# Substitutions in a minibinder against a ketosteroid isomerase-like protein

The target is a ketosteroid isomerase-like protein from Actinomycetes.

Target sequence: MSEATDLQRRMFELIRNHDLDGPRAMYHPDYTYVGPDGTEESGPDAGVRAAETYTTAFPDLDFEVRAGYDCGAGTAVLELIVSGTHQQELAGVPATGRTIRAPYCNVIEVRDGKIYRERDYFDNLHLMNQLGATSLPQGTGA

Starting binder sequence: MLLFMVRMGIQTILFLLATGTPGEKKENREYAMEMIRNLLREYRKYRRRKAGSSKITETDRKLKEDAEFLKELLAELEAQ

The two are predicted to dock like this:
């Protein structure tokens, strides 16, 4: 099992357990994060803020590994199902109490024993639709 | 505050403002306004934490631009 694969799985285990200082130690000083929309953010703080945001919004956040790939040259890919219950504000959406369950792909590149690059792939609108934020309740009762 | 998160919120806000029957549009507008206020509240928290830092990053510049857009949009919606 490669260093990249080990670091990647350890990162998600730490996040799942709400250990946000652990992932900070794993990030290269020149780390960058690219979100699903292609937006890039630099510095280890970006990774920690991402982890903090999701674990706060979904206290029961969990990851089911569907497949893992050691791509060589320090690159690893995980295909995951992310799940959780929406208990606090996320991206402007007030707590809904709804559950999410969505496919999610994470890519990392390792340099000098640290996570040097990280890219996330998931459908933003699909996630927001599961929270009910893309349409208001349509029921006829109160 | 993560720049991607703000942009995910903006995408959702714009979708809400563009969709719905005429009856639903008032409710969608009010929900969008609440989302904007939440994002601006988080932006103000972020700014206070950064006040002790002398460096202005590219992320900071982009967040400021997005916050200015949200402020303008909120003012426009409130005028309706």
């Amino acid at each position: 099992m490669s260093e990249a694969t080990d670091l990647q799985r350890r990162m998600f285990e730490l996040i799942r357990n709400h250990d946000l200082d652990g992932p900070r130690a794993m990030y290269h000083p020149d780390y960058t994060y690219v979100g699903p929309d292609g937006t890039e953010e630099s510095g280890p703080d970006a990774g920690v803020r991402a982890a903090e945001t999701y674990t706060t919004a979904f206290p029961d956040l969990d990851f089911e590994v569907r497949a893992g790939y050691d791509c060589g040259a320090g690159t690893a890919v995980l295909e995951l199902i992310v799940s959780g219950t929406h208990q606090q504000e996320l991206a402007g959406v007030p707590a809904t109490g709804r559950t999410i369950r969505a496919p999610y792909c994470n890519v990392i590149e390792v340099r000098d024993g640290k996570i040097y690059r990280e890219r996330d792939y998931f459908d933003n609108l699909h996630l927001m639709n599961q929270l009910g934020a893309t349409s208001l309740p349509q029921g006829t009762g109160a | 505050m993560l720049l991607f998160m703000v942009r995910m919120g903006i995408q959702t806000i714009l979708f809400l403002l563009a969709t719905g029957t005429p009856g639903e549009k008032k409710e969608n507008r009010e929900y969008a306004m609440e989302m904007i206020r939440n994002l601006l509240r988080e932006y103000r928290k972020y700014r206070r934490r950064k006040a002790g830092s002398s460096k202005i990053t590219e992320t900071d510049r982009k967040l400021k631009e997005d916050a200015e857009f949200l402020k303008e949009l909120l003012a426009e919606l409130e005028a309706q």

All structures and binding effects described here are computed predictions, and none has been measured.

## Trial 1: p.Leu2Ala and p.Asn38Glu

Together, p.Leu2Ala and p.Asn38Glu are predicted to diminish binding sharply. In the parent sequence, Leu2 lies against target Glu41 and Ala50, while the binder's Asn38 touches target Glu89 and hydrogen-bonds to the target's Gly92 backbone. The variant cannot be placed reliably. Lost hydrophobic surface or repulsion between glutamates could be responsible.

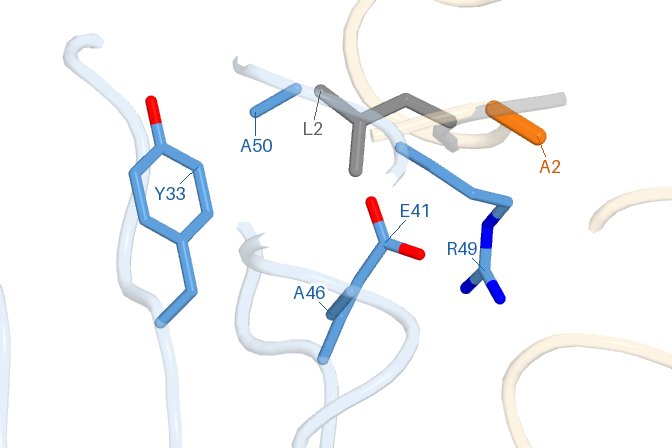
p.Leu2Ala overlaid on the parent pose, with the old side chain gray, the new one orange, and target residues including Glu41 and Ala50 blue. Dashes in these pictures mark polar contacts in a single prediction; the text counts only contacts that most of the models share.

## Trial 2: p.Met35Arg

With p.Met35Arg, the modelled interaction gets much weaker. Met35, in the binder's second helix, rests on target Gly92 and Val93. No dependable binding geometry emerges with arginine, probably because this nonpolar stretch of loop offers its charge no partner.

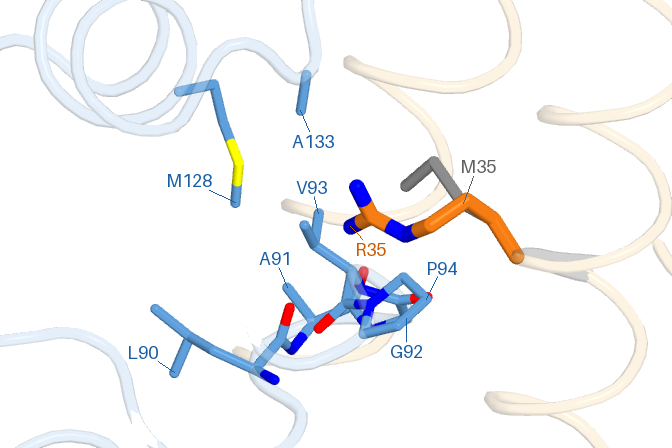
p.Met35Arg overlaid on the parent pose, near target Gly92, Val93 and Met128.

## Trial 3: p.Phe15Tyr

The substitution p.Phe15Tyr is expected to enhance affinity and enters the parent sequence. Phenylalanine at this first-helix position contacts target Thr134. Tyrosine also reaches target Leu125, and binder Met8 gains contact with target Phe122. An aromatic ring with a polar tip may suit this partly polar patch, although no new hydrogen bond appears.

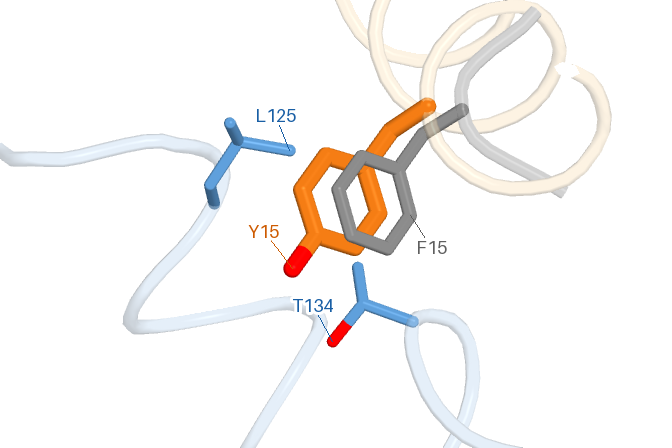
p.Phe15Tyr beside target Leu125 and Thr134.

## Trial 4: p.Leu2Arg and p.Leu39Thr

When p.Leu2Arg accompanies p.Leu39Thr, the modelled interface deteriorates severely. In the parent sequence, Leu2 meets target Ala46, Arg49 and Ala50, and binder Leu39 covers target Ala91 and Gly92. The variant's placement is uncertain. The new arginine may repel target Arg49, and threonine may be too short and polar to replace leucine.

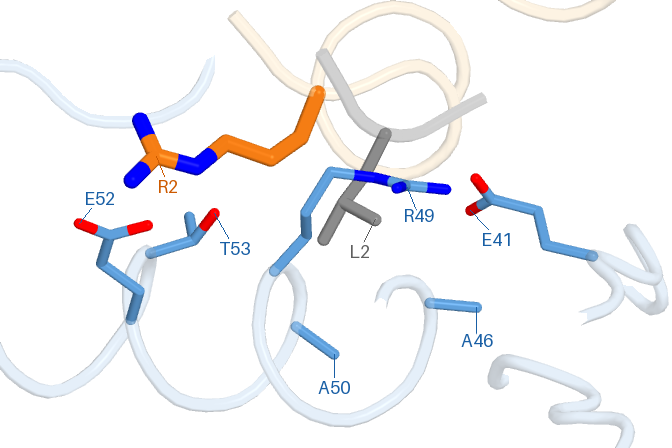
p.Leu2Arg near target Ala46, Arg49 and Ala50.

## Trial 5: p.Asn38Lys

On its own, p.Asn38Lys is expected to reduce affinity greatly. Lysine could in principle pair with target Glu89, yet the complex has no trustworthy arrangement. Both charges have now appeared here in poor variants, which suggests that the site favors asparagine's compact amide and its hydrogen bond to the target's Gly92 backbone.

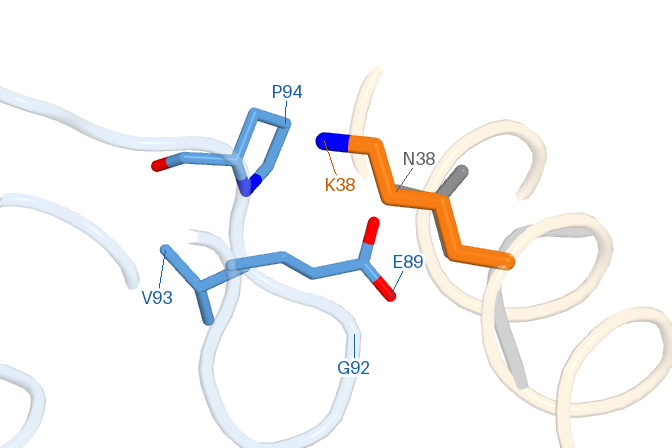
p.Asn38Lys overlaid on the parent pose, near target Glu89 and Gly92.

## Trial 6: p.Phe4Val and p.Leu39Phe

Combining p.Phe4Val with p.Leu39Phe makes the modelled interaction far weaker. Binder Phe4 spreads across target Tyr33, Gly35, Pro36, Thr39 and Tyr54, and binder Leu39 sits against target Ala91 and Gly92. The new contacts cannot be assigned with confidence. Valine offers less surface and a ring at position 39 may crowd the target loop, but this trial cannot separate the effects.

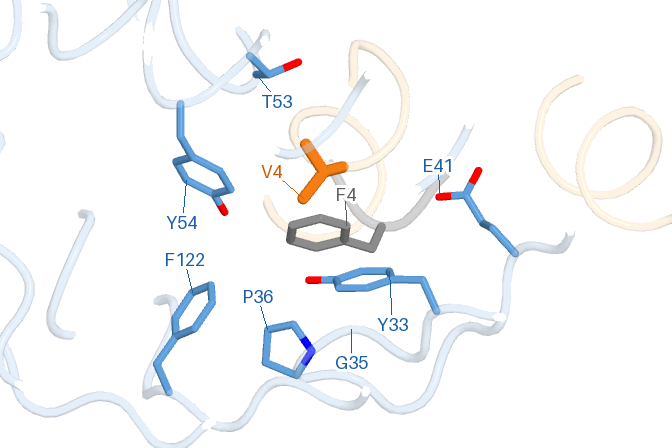
p.Phe4Val overlaid on the parent pose, near target Tyr33, Pro36 and Tyr54.

## Trial 7: p.Leu3Arg and p.Leu39Gln

The pair p.Leu3Arg and p.Leu39Gln is predicted to diminish binding. Binder Arg3 keeps leucine's contact with target Thr39 and its backbone hydrogen bond to target Glu41, but no longer rests against that glutamate. Binder Phe4 loses its own bond to the same residue. Binder Gln39 still meets target Ala91 and Gly92, perhaps at the cost of burying a polar group. A new salt bridge from binder Arg7 to target Asp37 does not compensate.

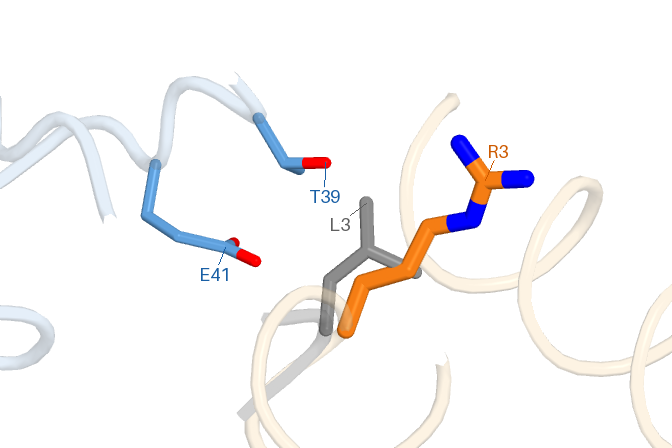
p.Leu3Arg beside target Thr39 and Glu41.

## Trial 8: p.Thr12Val

After p.Thr12Val, the modelled interface deteriorates. Valine keeps threonine's contacts from the first helix to target Met128 and Ala133 and adds target Thr134, while binder Phe4 loses contact with target Gly35. These changes do not clearly explain the result.

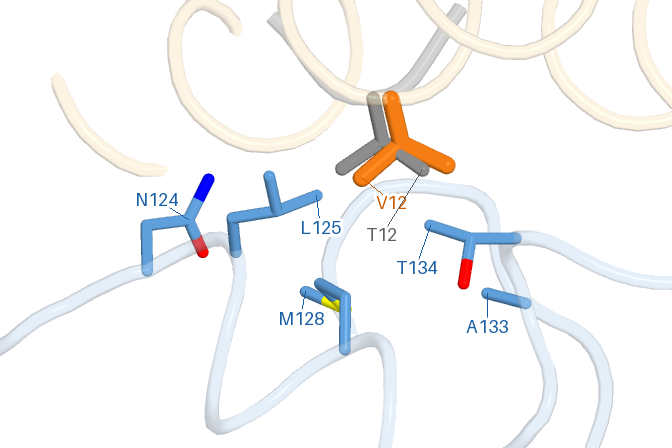
p.Thr12Val near target Met128, Ala133 and Thr134.

## Trial 9: p.Glu34Ile and p.Glu42Asn

With p.Glu34Ile and p.Glu42Asn, the modelled interaction gets stronger, and both are carried forward. On the binder's second helix, Glu42 holds a negative charge close to target Glu89, whereas asparagine hydrogen-bonds to it. Binder Ile34 keeps the contact with target Pro94 using a nonpolar side chain. Either could help, and the gain comes despite first-helix losses that include the hydrogen bond from binder Arg7 to target Thr39.

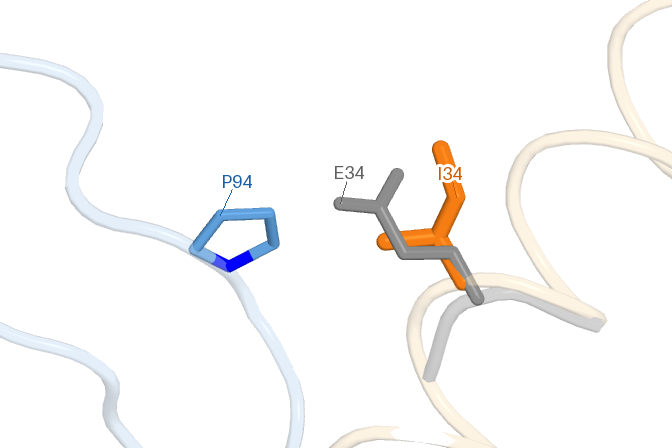
p.Glu34Ile beside target Pro94.

## Trial 10: p.Phe4Val and p.Arg7Ser

Introducing p.Phe4Val and p.Arg7Ser leaves predicted binding essentially unchanged, so neither is kept. Binder Val4 gives up target Pro36 and Tyr54 but forms a backbone hydrogen bond to target Glu41. Binder Ser7 hydrogen-bonds to target Asp37 and Thr39, which arginine only grazes. Valine's tolerance here points toward p.Leu39Phe as the liability in trial 6, though the backgrounds differ.

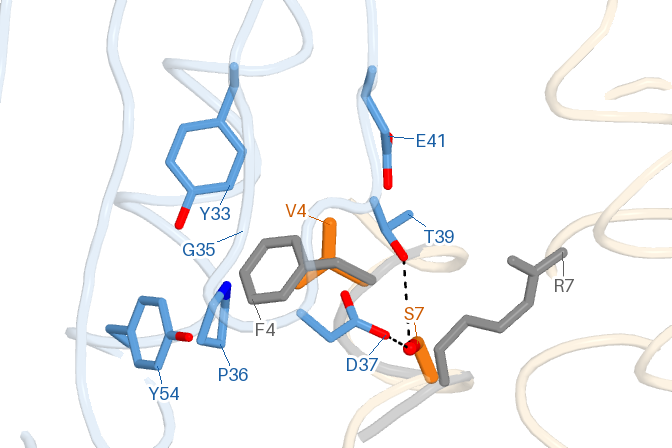
p.Phe4Val and p.Arg7Ser near target Tyr33, Asp37, Thr39 and Glu41.

## Trial 11: p.Phe4Asn and p.Ile34Glu

Under p.Phe4Asn and p.Ile34Glu, expected affinity holds steady and the parent sequence stands. Binder Asn4 covers less surface than phenylalanine but hydrogen-bonds to target Glu41, while binder Glu34 only brushes target Pro94. As in trial 10, binder Met1 takes over from Leu2 against target Arg49. Unless the effects cancel, neither the ring nor the isoleucine seems essential.

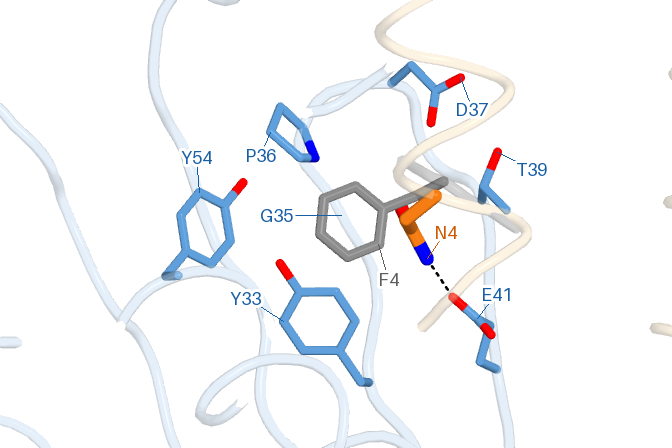
p.Phe4Asn near target Tyr33, Thr39 and Glu41.

## Trial 12: p.Phe4Ser and p.Met5Ala

Jointly, p.Phe4Ser and p.Met5Ala are predicted to boost binding, and both join the parent sequence. Binder Phe4 contacts the surface around target Tyr33, and binder Met5 contacts target Thr53, Tyr54, Leu90 and Ala91. Their small replacements hardly reach the target.

Their neighbors gain instead: binder Leu2 reaches target Tyr33, and the binder's Met1 backbone hydrogen-bonds to target Arg49. Binder Met8 picks up target Leu90 while losing target Phe122 and a backbone bond to target Asn124. Less bulk may let the start of the helix settle more favorably, but neither substitution can be credited alone.

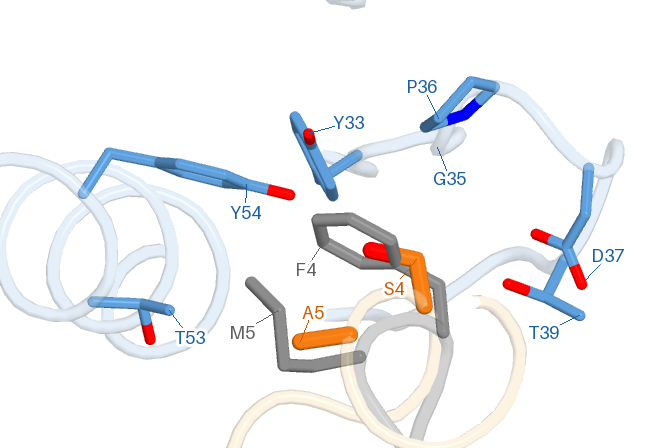
p.Phe4Ser and p.Met5Ala near target Tyr33, Thr53 and Tyr54.

## Trial 13: p.Leu2Ser and p.Gln11Asp

With p.Leu2Ser and p.Gln11Asp, the modelled interaction stays about as strong, and neither is retained. Binder Ser2 keeps target Arg49 but loses target Tyr33 and Ala50. Binder Gln11 hydrogen-bonds to target Asn124 and touches target Leu125, whereas aspartate makes no persistent contact. The contacts do not explain why these losses cost so little.

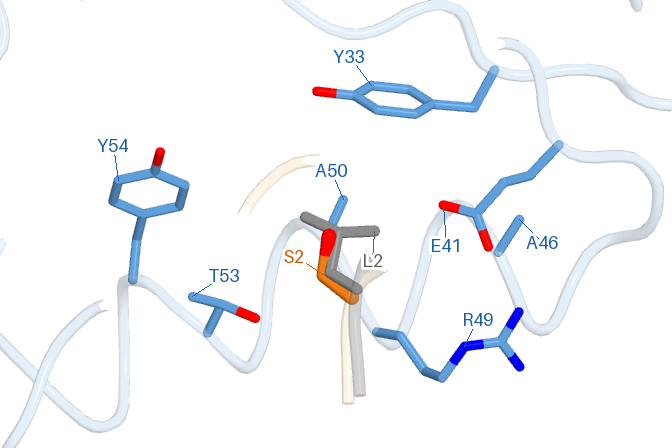
p.Leu2Ser near target Tyr33, Arg49 and Ala50.

## Trial 14: p.Leu3His and p.Ala5Met

Pairing p.Leu3His with p.Ala5Met is expected to reduce affinity. Binder His3 keeps the backbone bond to target Glu41 but loses target Thr39. Restored binder Met5 regains its former contacts, including target Leu90, which binder Met8 gives up. The methionines may compete for that surface, or histidine may fit the target strand less well than leucine.

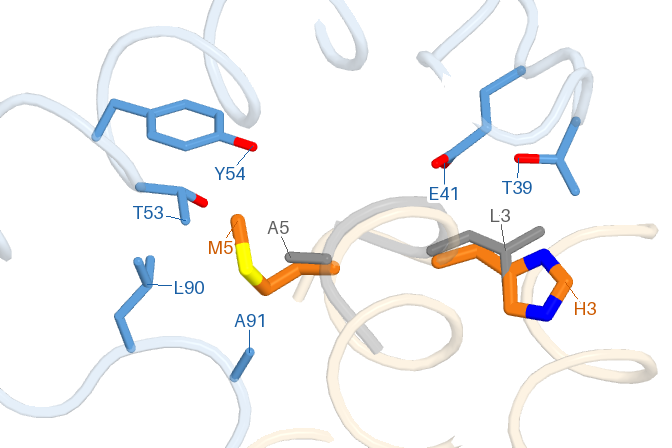
p.Ala5Met and p.Leu3His near target Thr39, Glu41, Tyr54 and Leu90.

## Trial 15: p.Leu3Ile

The substitution p.Leu3Ile makes no appreciable difference to predicted binding, so leucine stays. Isoleucine preserves the contacts with target Thr39 and Glu41 and the backbone hydrogen bond, suggesting that either aliphatic shape fits this strand.

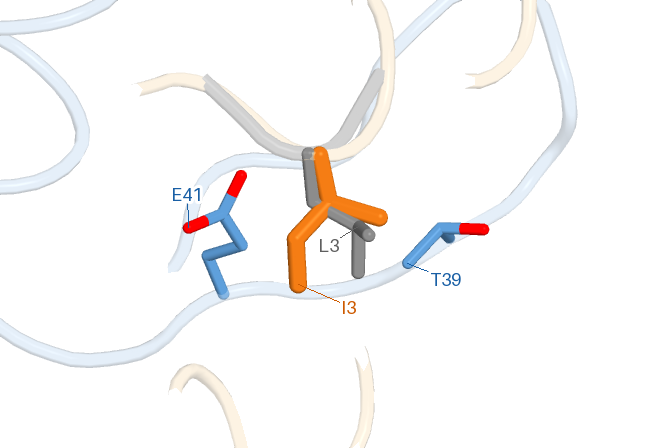
p.Leu3Ile beside target Thr39 and Glu41.

## Trial 16: p.Leu16Phe

With p.Leu16Phe, the modelled interaction gets weaker. The ring lies against target Ala133 and Thr134, which leucine only skims. However, binder Met8 loses target Leu90, Leu127 and Met128 in exchange for target Phe122 and a backbone bond to target Asn124. Added bulk at position 16 may shift the helix away from a more valuable hydrophobic patch.

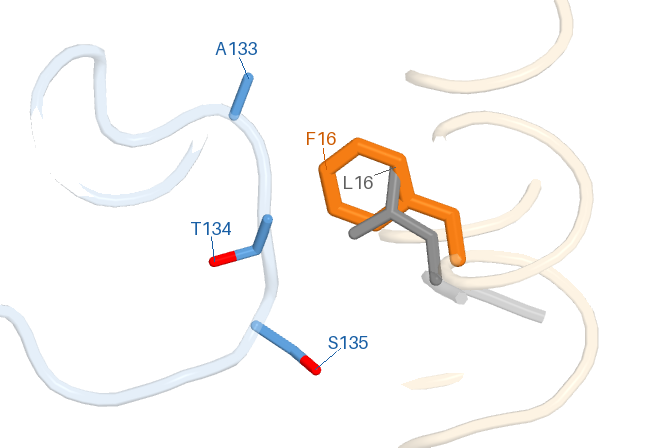
p.Leu16Phe near target Ala133, Thr134 and Ser135.

## Trial 17: p.Ser4Pro and p.Gln11Met

When p.Ser4Pro and p.Gln11Met are combined, the modelled interface deteriorates. Binder Pro4 sits more closely than serine against target Tyr33, Gly35, Thr39 and Glu41, but binder Met11 loses glutamine's hold on target Asn124 and Leu125. Because trial 13 tolerates that same loss, proline's rigid backbone or an exposed methionine may be the cause.

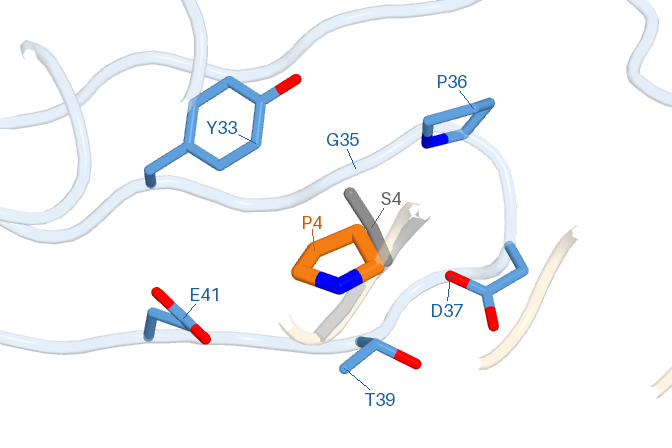
p.Ser4Pro near target Tyr33, Gly35, Thr39 and Glu41.

## The resulting design

The best design is the trial 12 variant, carrying p.Phe4Ser, p.Met5Ala, p.Phe15Tyr, p.Glu34Ile and p.Glu42Asn. Its modelled interaction is far stronger than that of the starting binder, and its interface is predicted with confidence.

Final binder sequence: MLLSAVRMGIQTILYLLATGTPGEKKENREYAMIMIRNLLRNYRKYRRRKAGSSKITETDRKLKEDAEFLKELLAELEAQ

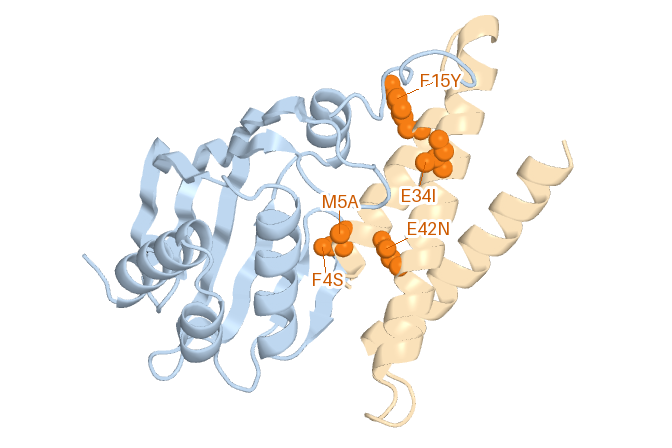
The whole final complex, with the target pale blue, the binder pale orange, and side chains that differ from the start as orange spheres.

## What this target wants from a binder

The predictions favor a close, largely uncharged fit between the binder's second helix and the target loop from Glu89 to Pro94. On the binder, that means nonpolar Met35 and Leu39, with Asn38 bonding to the target backbone. Binder Arg41 and Asn42 give target Glu89 a salt bridge and a hydrogen bond. Charge at positions 35 and 38 is best avoided, as is probably an acid at 42. Every variant replacing binder Leu39 fares worse, although each carries another substitution.

Along the first helix, the favored arrangement puts binder Met8 against target Tyr54, Leu90, Leu127 and Met128, a role inferred from contacts alone. The predictions prefer threonine to valine at position 12, tyrosine to phenylalanine at 15, and leucine to phenylalanine at 16.

Near the binder's N-terminus, they favor leucine or isoleucine at position 3, with its backbone bonded to target Glu41, followed by small residues such as serine and alanine at 4 and 5. Extra bulk is best avoided where it draws binder Met8 away from target Leu90, even when the larger side chain makes new contacts of its own.